# Nanobody mutations at a surface of adenosylcobinamide kinase

The nanobody covers a surface of adenosylcobinamide kinase where helices present phenylalanine, isoleucine and threonine side chains, bordered by loops bearing a tryptophan and several polar and charged residues. All structures and binding outcomes here are computed predictions, not measurements.

Target sequence: MRRIILITGGARSGKSTYAEKLALSLSPNPVYLATARIWDEEFRKRVIHHQERRGPEWTNIEEDKELSRHSLSGRTVLIDCITLWCTNFFFDLDADTDRSLAAAKAEFDRFTAQDATFIFVTNEIGMGGTSENEIQRKFTDMQGWMNQYVASRADEVILMVSGIATKIKCE

Starting nanobody: QLQLVESGGGLVQAGGSMRLSCAASGTSIHNVRGWHRQAPGKQRELVAKIFGGATEYDDSVKGRFTISRDNTKNTVYLQMNSLKVEDTAVYYCAAWDLASPEPDYWGQGTQVTVSS

Predicted structure:
Amino acid sequence: MRRIILITGGARSGKSTYAEKLALSLSPNPVYLATARIWDEEFRKRVIHHQERRGPEWTNIEEDKELSRHSLSGRTVLIDCITLWCTNFFFDLDADTDRSLAAAKAEFDRFTAQDATFIFVTNEIGMGGTSENEIQRKFTDMQGWMNQYVASRADEVILMVSGIATKIKCE
Amino acid sequence: QLQLVESGGGLVQAGGSMRLSCAASGTSIHNVRGWHRQAPGKQRELVAKIFGGATEYDDSVKGRFTISRDNTKNTVYLQMNSLKVEDTAVYYCAAWDLASPEPDYWGQGTQVTVSS
Repeated sequence: MRRIILITGGARSGKSTYAEKLALSLSPNPVYLATARIWDEEFRKRVIHHQERRGPEWTNIEEDKELSRHSLSGRTVLIDCITLWCTNFFFDLDADTDRSLAAAKAEFDRFTAQDATFIFVTNEIGMGGTSENEIQRKFTDMQGWMNQYVASRADEVILMVSGIATKIKCE
Repeated sequence: QLQLVESGGGLVQAGGSMRLSCAASGTSIHNVRGWHRQAPGKQRELVAKIFGGATEYDDSVKGRFTISRDNTKNTVYLQMNSLKVEDTAVYYCAAWDLASPEPDYWGQGTQVTVSS
């Protein structure tokens, strides 16, 4: 049966470490799905280094927007992260919050229709305040609304604060 | 570890034009990109910012300055027309992570001097 887990928190909250440990606890061969776009060789080297550090247990996928084109039934998939994934839509749609959010929701629905365990990592917007700049404010809105959408469909939501995990939604 | 490198500064007569460039490496192009300037004795102030096709300008430069981007070179430009003596400043390119209220990355700066 499909299972959706959302892990949220601020920067340096321990989200990524917790998500990786959780994925390994659920599968000997989890999938790491990276949503960052890679634009230069320096960034590519960092991505490769992180893959090597995680080890051979992981299947690594790079996918910036179309998550659902990957057939992952029966897998445990760590999506790192919603924030970068949202930025890809937001960039491509010229900072149009409504169109970006609609596209992200549609893709989330298509992707999570698969029979898999999904672990999404995101940032908790608003715990560090909101930007006064229009572009950043629009993005904060998109990210916040997307987090709400994912959380509403998640079976578990876990908040990370200073390395400590708290379940804020169960079942 | 985003790296920002400005070019294009120098001396120009009032009423003239100048184009600044800011090349970036070591990051996604999805940062907000922009320019600040710092005149002698003044605080650094925002001039323009761009994200995708969306732009924002300080009121003092609207209609005279145009920010643009070339994604294939990960480069942002500031076209400055109808330059005034008060535009004299060190110009810094900057980048924000999209959720950050302040720029996270700065270039070294390039001097623009507008002579009367």

Numbering runs sequentially along each chain and follows no antibody scheme. Every mutation is in the binder, and each trial is made from, and compared with, the best design so far.

## Trial 1: G53N/L98N

The backbone of G53, in CDR2, hydrogen-bonds to target D94, while L98, in CDR3, rests against target T87, F90 and F139. The double mutant is a far poorer predicted binder and is dropped. It has no reliable placement on the target. Asparagine may be too polar for the aromatic patch or may disturb the CDR2 backbone; the two effects cannot be separated.

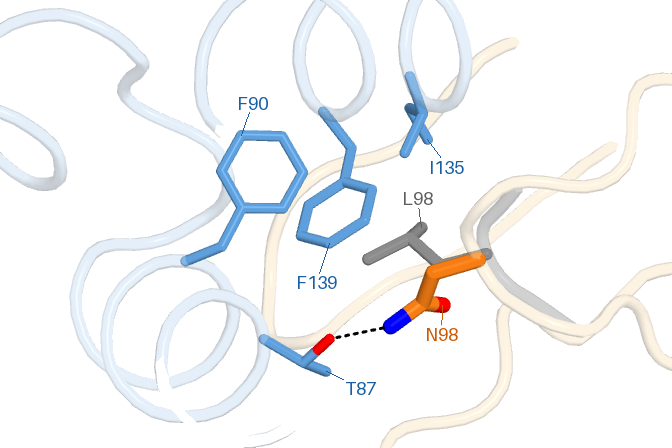
L98N near target T87, F90, I135 and F139, with the old side chain gray, the new one orange and target residues blue. Dashes in these pictures mark polar contacts in a single prediction; only those that persist from model to model count as bonds in the text.

## Trial 2: G52V

G52, in CDR2, only grazes target F91 and D94. With valine, the nanobody is predicted to bind much more weakly, so glycine stays. No dependable complex emerges, perhaps because this loop does not readily accommodate a side chain here.

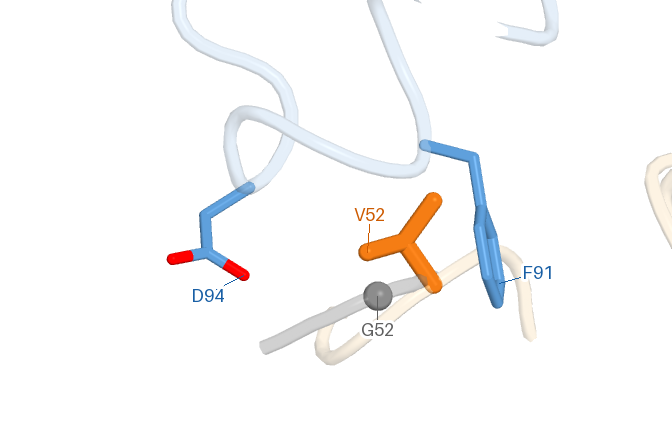
G52V beside target F91 and D94.

## Trial 3: H30Y

H30, in CDR1, lies against target T87 and hydrogen-bonds to target N88. The mutant is a better predicted binder, and H30Y is carried forward. Tyrosine keeps the N88 bond, adds one to the backbone of target R37, and contacts target W39, L84, T87 and N88. Its longer, hydroxyl-tipped ring probably bridges helix and loop better. Binder S28 replaces I29 against target W39, and binder G26 loses its backbone bond to target D40.

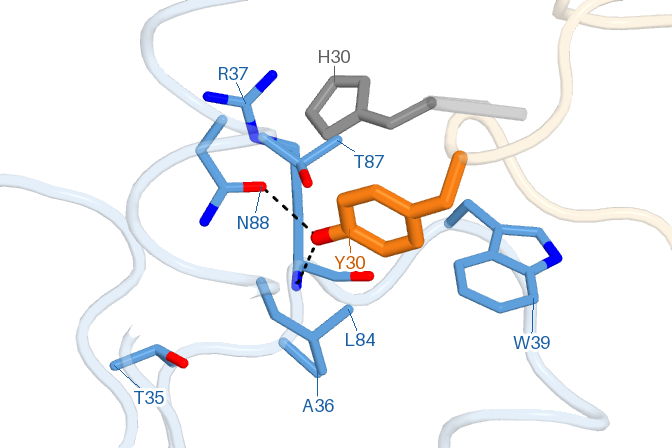
H30Y among target T35, A36, R37, W39, L84, T87 and N88.

## Trial 4: G52S

Serine replaces the CDR2 glycine that lightly brushes target F91 and D94. Predicted binding is much weaker, and the mutation is set aside. S52 contacts target F91 and hydrogen-bonds to its backbone and to target D94. These added contacts do not explain the loss.

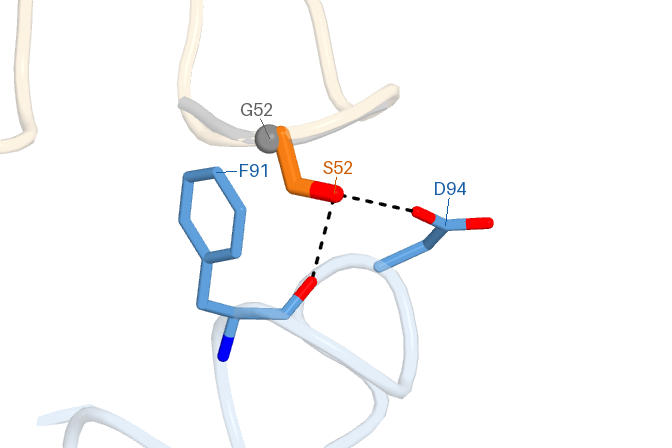
G52S beside target F91 and D94.

## Trial 5: E56S

E56, in CDR2, lies against target E134 and I135 and hydrogen-bonds to their backbone, despite sharing the charge of E134. Serine gives a far poorer predicted binder and is not kept. S56 makes no lasting contact, and the nanobody shifts. Binder S28, K49 and F51 lose contacts with target W39, N133 and F90, respectively, although binder G26 and I29 regain earlier ones. Serine is probably too short to reach the backbone that glutamate holds.

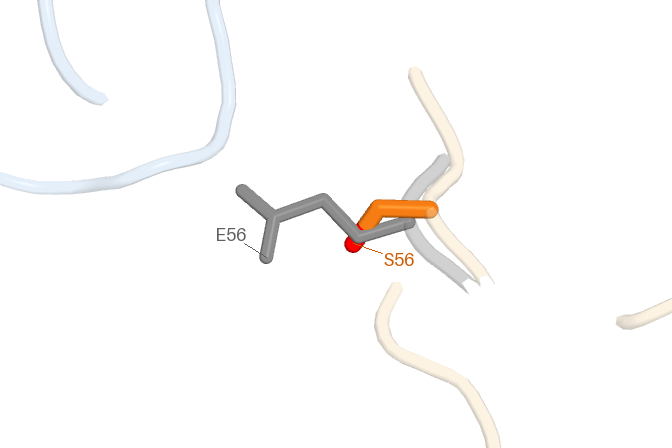
E56S, with the old binder superimposed on the new pose.

## Trial 6: V32T

V32, in CDR1, makes only glancing contact with target I135 and Q136. The mutant is predicted to bind more weakly, so valine remains. T32 has no steady partner, and the shifted nanobody loses hydrogen bonds from its K49 to target Q136 and from its P101 backbone to target N133. Because threonine resembles valine in shape, the added polarity may be what unsettles the neighbouring loops.

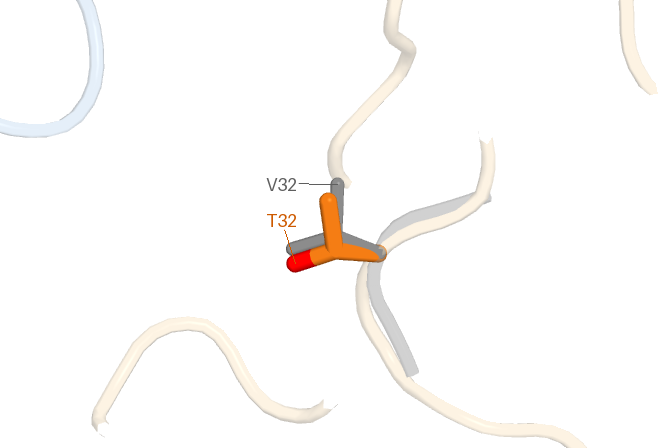
V32T, with the old binder superimposed on the new pose.

## Trial 7: Y30Q/F51Y

Y30 engages target R37, W39, L84, T87 and N88, while F51, in CDR2, sits against target F90, F91 and I135. The pair yields a much poorer predicted binder and is discarded. No trustworthy pose results. Losing the ring at position 30, bringing a hydroxyl into nonpolar surroundings at position 51, or both could be responsible.

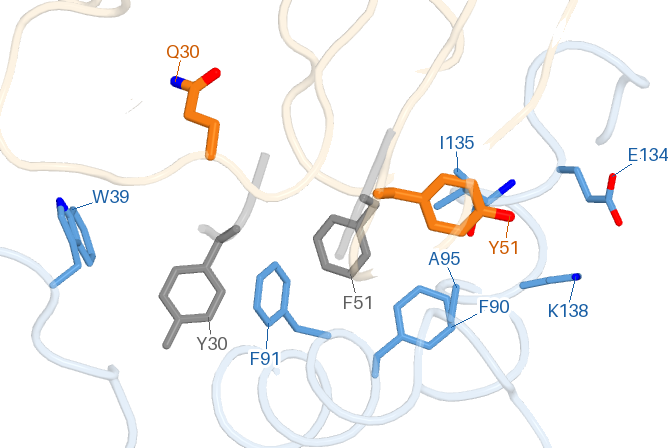
Y30Q/F51Y overlaid on the earlier pose, with target W39, F90, F91, A95, E134, I135 and K138.

## Trial 8: F51M/G53E

These CDR2 mutations replace the ring that meets target F90, F91 and I135 and the glycine whose backbone bonds to target D94. The variant is predicted to bind far more weakly, and neither mutation is retained. Its position on the target is uncertain. Methionine lacks a flat aromatic face and glutamate may repel D94, but neither is tested alone.

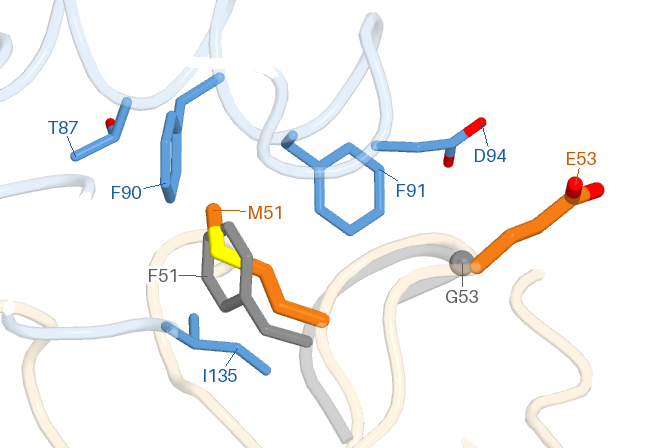
F51M/G53E near target T87, F90, F91, D94 and I135.

## Trial 9: Y30P

Proline replaces the tyrosine that spans the target from R37 and W39 to L84, T87 and N88. The result is a far poorer predicted binder, so tyrosine stays. P30 holds no stable contact, the nanobody moves, and binder S28 leaves target W39. Proline lacks the reach and hydrogen-bonding groups of both histidine and tyrosine, and may also bend CDR1.

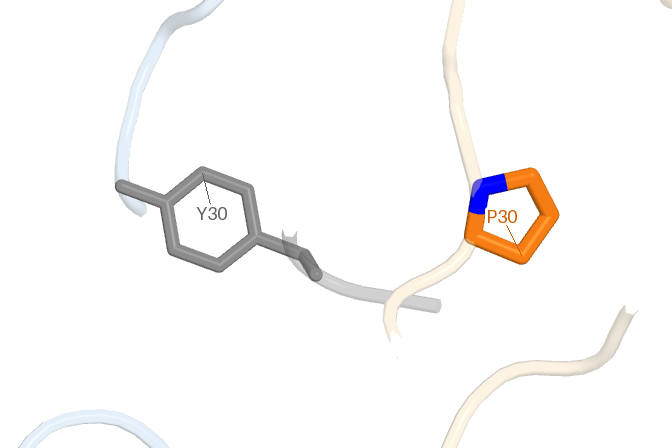
Y30P, with the old binder superimposed on the new pose.

## Trial 10: F51I

F51, nestled against target F90, F91 and I135, is now changed alone. Isoleucine makes predicted binding much weaker and is rejected. The mutant cannot be placed with confidence. Hydrophobicity alone seems insufficient here, and the ring's size and flatness probably matter.

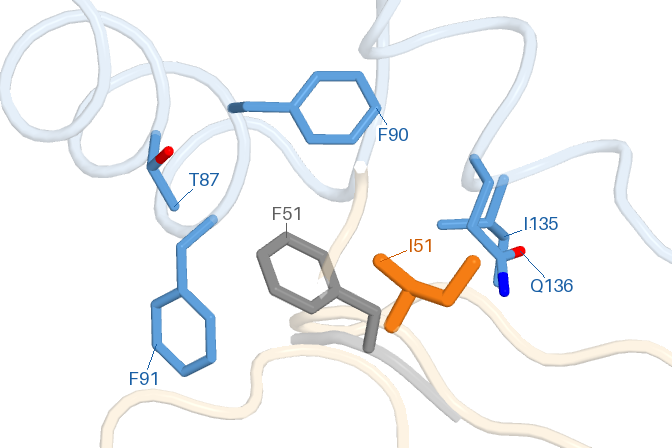
F51I overlaid on the earlier pose, with target T87, F90, F91, I135 and Q136.

## Trial 11: G52S/L98I

G52 skims target F91 and D94, and L98 covers target T87, F90 and F139. The double mutant is predicted to bind more tightly, and both mutations join H30Y in the best design so far. S52 contacts target F91 and hydrogen-bonds to its backbone and to target D94, while I98 keeps leucine's partners. Binder K49 gains contact with target I135, and binder P101 loses its backbone bond to target N133.

G52S alone makes the same contacts in trial 4 yet fares far worse, so L98I makes the difference when serine is present. Isoleucine's branching may seat the nanobody in a way that suits S52, but L98I is not tested without it.

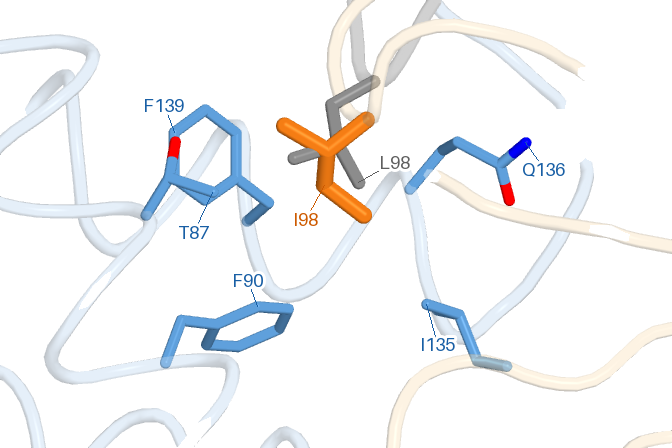
L98I near target T87, F90, I135, Q136 and F139.

## Trial 12: E56F/I98M

E56 bonds to the backbone of target E134 and I135, and I98 rests on target T87, F90 and F139. This variant is a much poorer predicted binder and is not adopted. It finds no convincing pose. Phenylalanine cannot make glutamate's hydrogen bonds, and flexible methionine may fit less snugly; either could account for the loss.

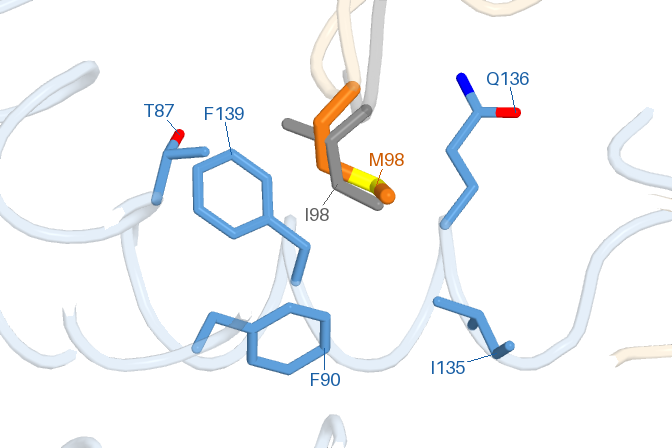
I98M near target T87, F90, I135, Q136 and F139.

## Trial 13: E56R/P101L

E56 holds target E134 and I135, whereas P101, in CDR3, scarcely reaches target G128. The mutant is predicted to bind more weakly, leaving the best design so far unchanged. It adopts a different pose, with R56 bonded to the backbone of target L24 and L101 against target Y18, K21 and L22. Arginine thus does not pair with target E134, and its inability to accept backbone hydrogen bonds may contribute to the move.

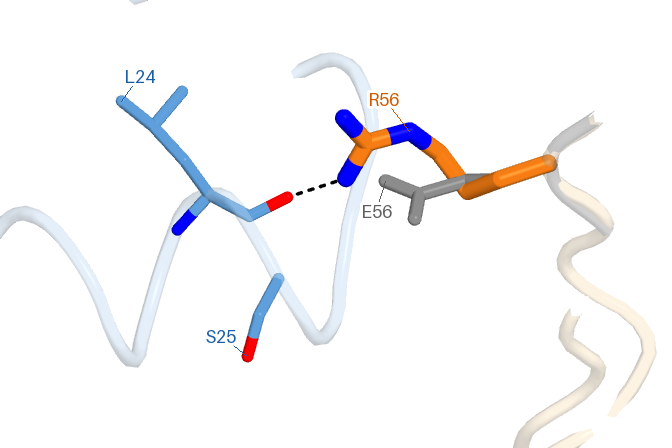
E56R near target L24 and S25, with the old binder superimposed on the new pose.

## Trial 14: S28T/W96E

S28, in CDR1, touches target W39, and W96, in CDR3, has marginal contact with target Q136. Predicted binding becomes far weaker, and both mutations are dropped. No reliable complex is obtained. Threonine may crowd W39, or replacing a large ring with a charge may deprive CDR3 of support.

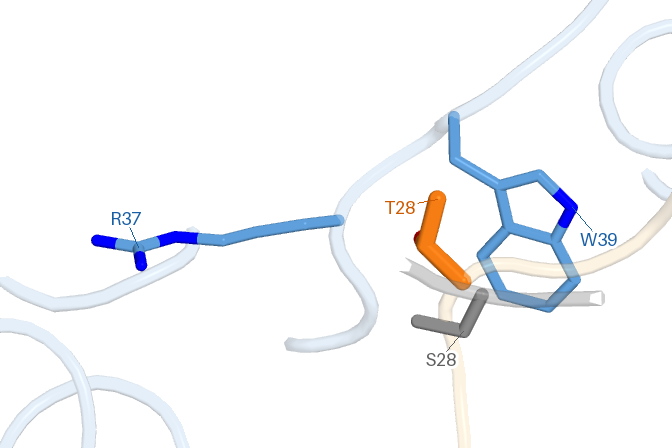
S28T overlaid on the earlier pose, with target R37 and W39.

## Trial 15: I29M/I98F

I29, in CDR1, just brushes target F91, while I98 fits against target T87, F90 and F139. Together the mutations give a far poorer predicted binder and are not kept. The pose is unresolved. Phenylalanine may be too bulky at position 98, though a cost from I29M cannot be excluded.

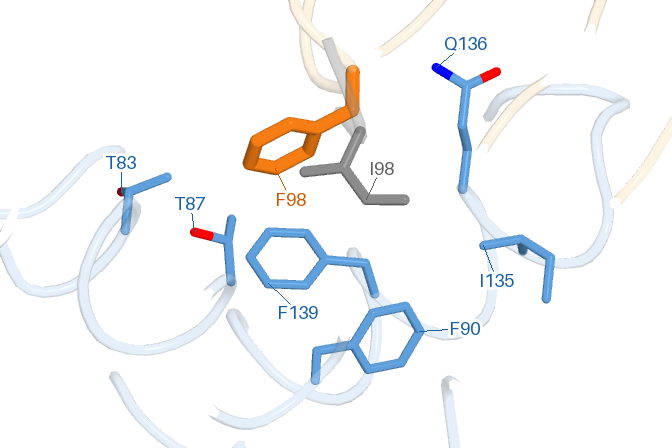
I98F near target T83, T87, F90, I135, Q136 and F139.

## Trial 16: F51I/G53L

F51 meets target F90, F91 and I135, and the G53 backbone bonds to target D94. The variant is predicted to bind much more weakly and is discarded. It lacks a dependable placement. F51I alone has a similar effect in trial 10, so little can be inferred about G53L.

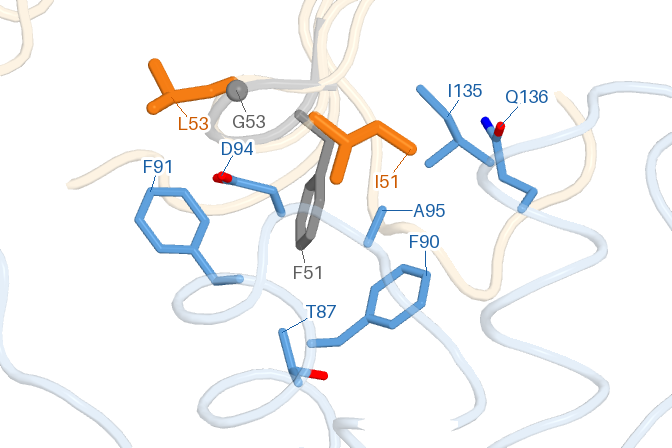
F51I/G53L overlaid on the earlier pose, with target T87, F90, F91, D94, A95, I135 and Q136.

## Trial 17: S28F

Phenylalanine replaces the small CDR1 serine lying against target W39. The mutant is a far poorer predicted binder, so serine stays. No credible pose supports stacking of the two rings, and the site may have room only for a small residue.

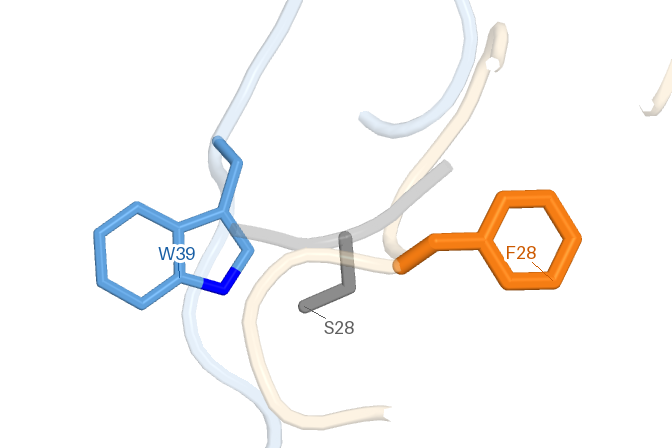
S28F beside target W39.

## The H30Y/G52S/L98I design

The best design overall comes from trial 11 and carries H30Y/G52S/L98I. It is a far better predicted binder than the starting nanobody, and its interface is modelled with moderate confidence.

Final nanobody: QLQLVESGGGLVQAGGSMRLSCAASGTSIYNVRGWHRQAPGKQRELVAKIFSGATEYDDSVKGRFTISRDNTKNTVYLQMNSLKVEDTAVYYCAAWDIASPEPDYWGQGTQVTVSS

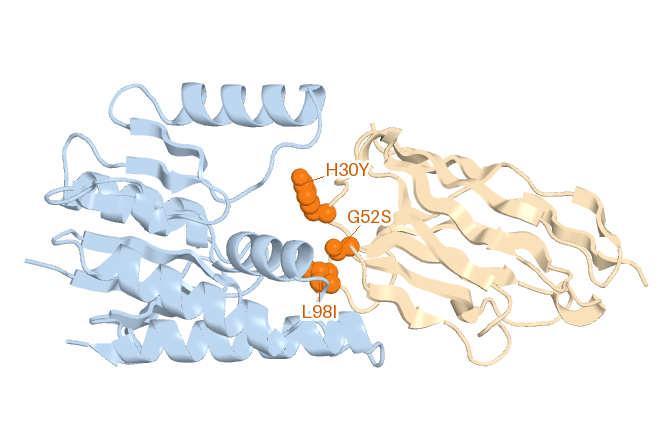
The whole final complex, with the target pale blue, the binder pale orange and side chains that differ from the start as orange spheres.

## What the predictions favor

The predictions favor closely fitted nonpolar side chains on the target's helices: phenylalanine at binder position 51 against target F90, F91 and I135, and a branched aliphatic residue at 98 against target T87, F90 and F139. Tyrosine is preferred at binder position 30, where in the final complex it lies against target R37 and F91.

Hydrogen bonds surround this core: binder K49 to target N133 and Q136, binder E56 to the backbone of target E134 and I135, and binder S52 and the G53 backbone to target D94. S52 is favored only alongside I98. Small binder residues S28 and A54 meet target W39 and I135, respectively.

Single mutations in the binder argue against a bulky ring at 28, proline at 30, threonine at 32, isoleucine at 51, valine at 52 and a short side chain at 56. Replacing G53, or placing asparagine, methionine or phenylalanine at 98, also looks unfavorable, although that evidence comes only from paired mutations.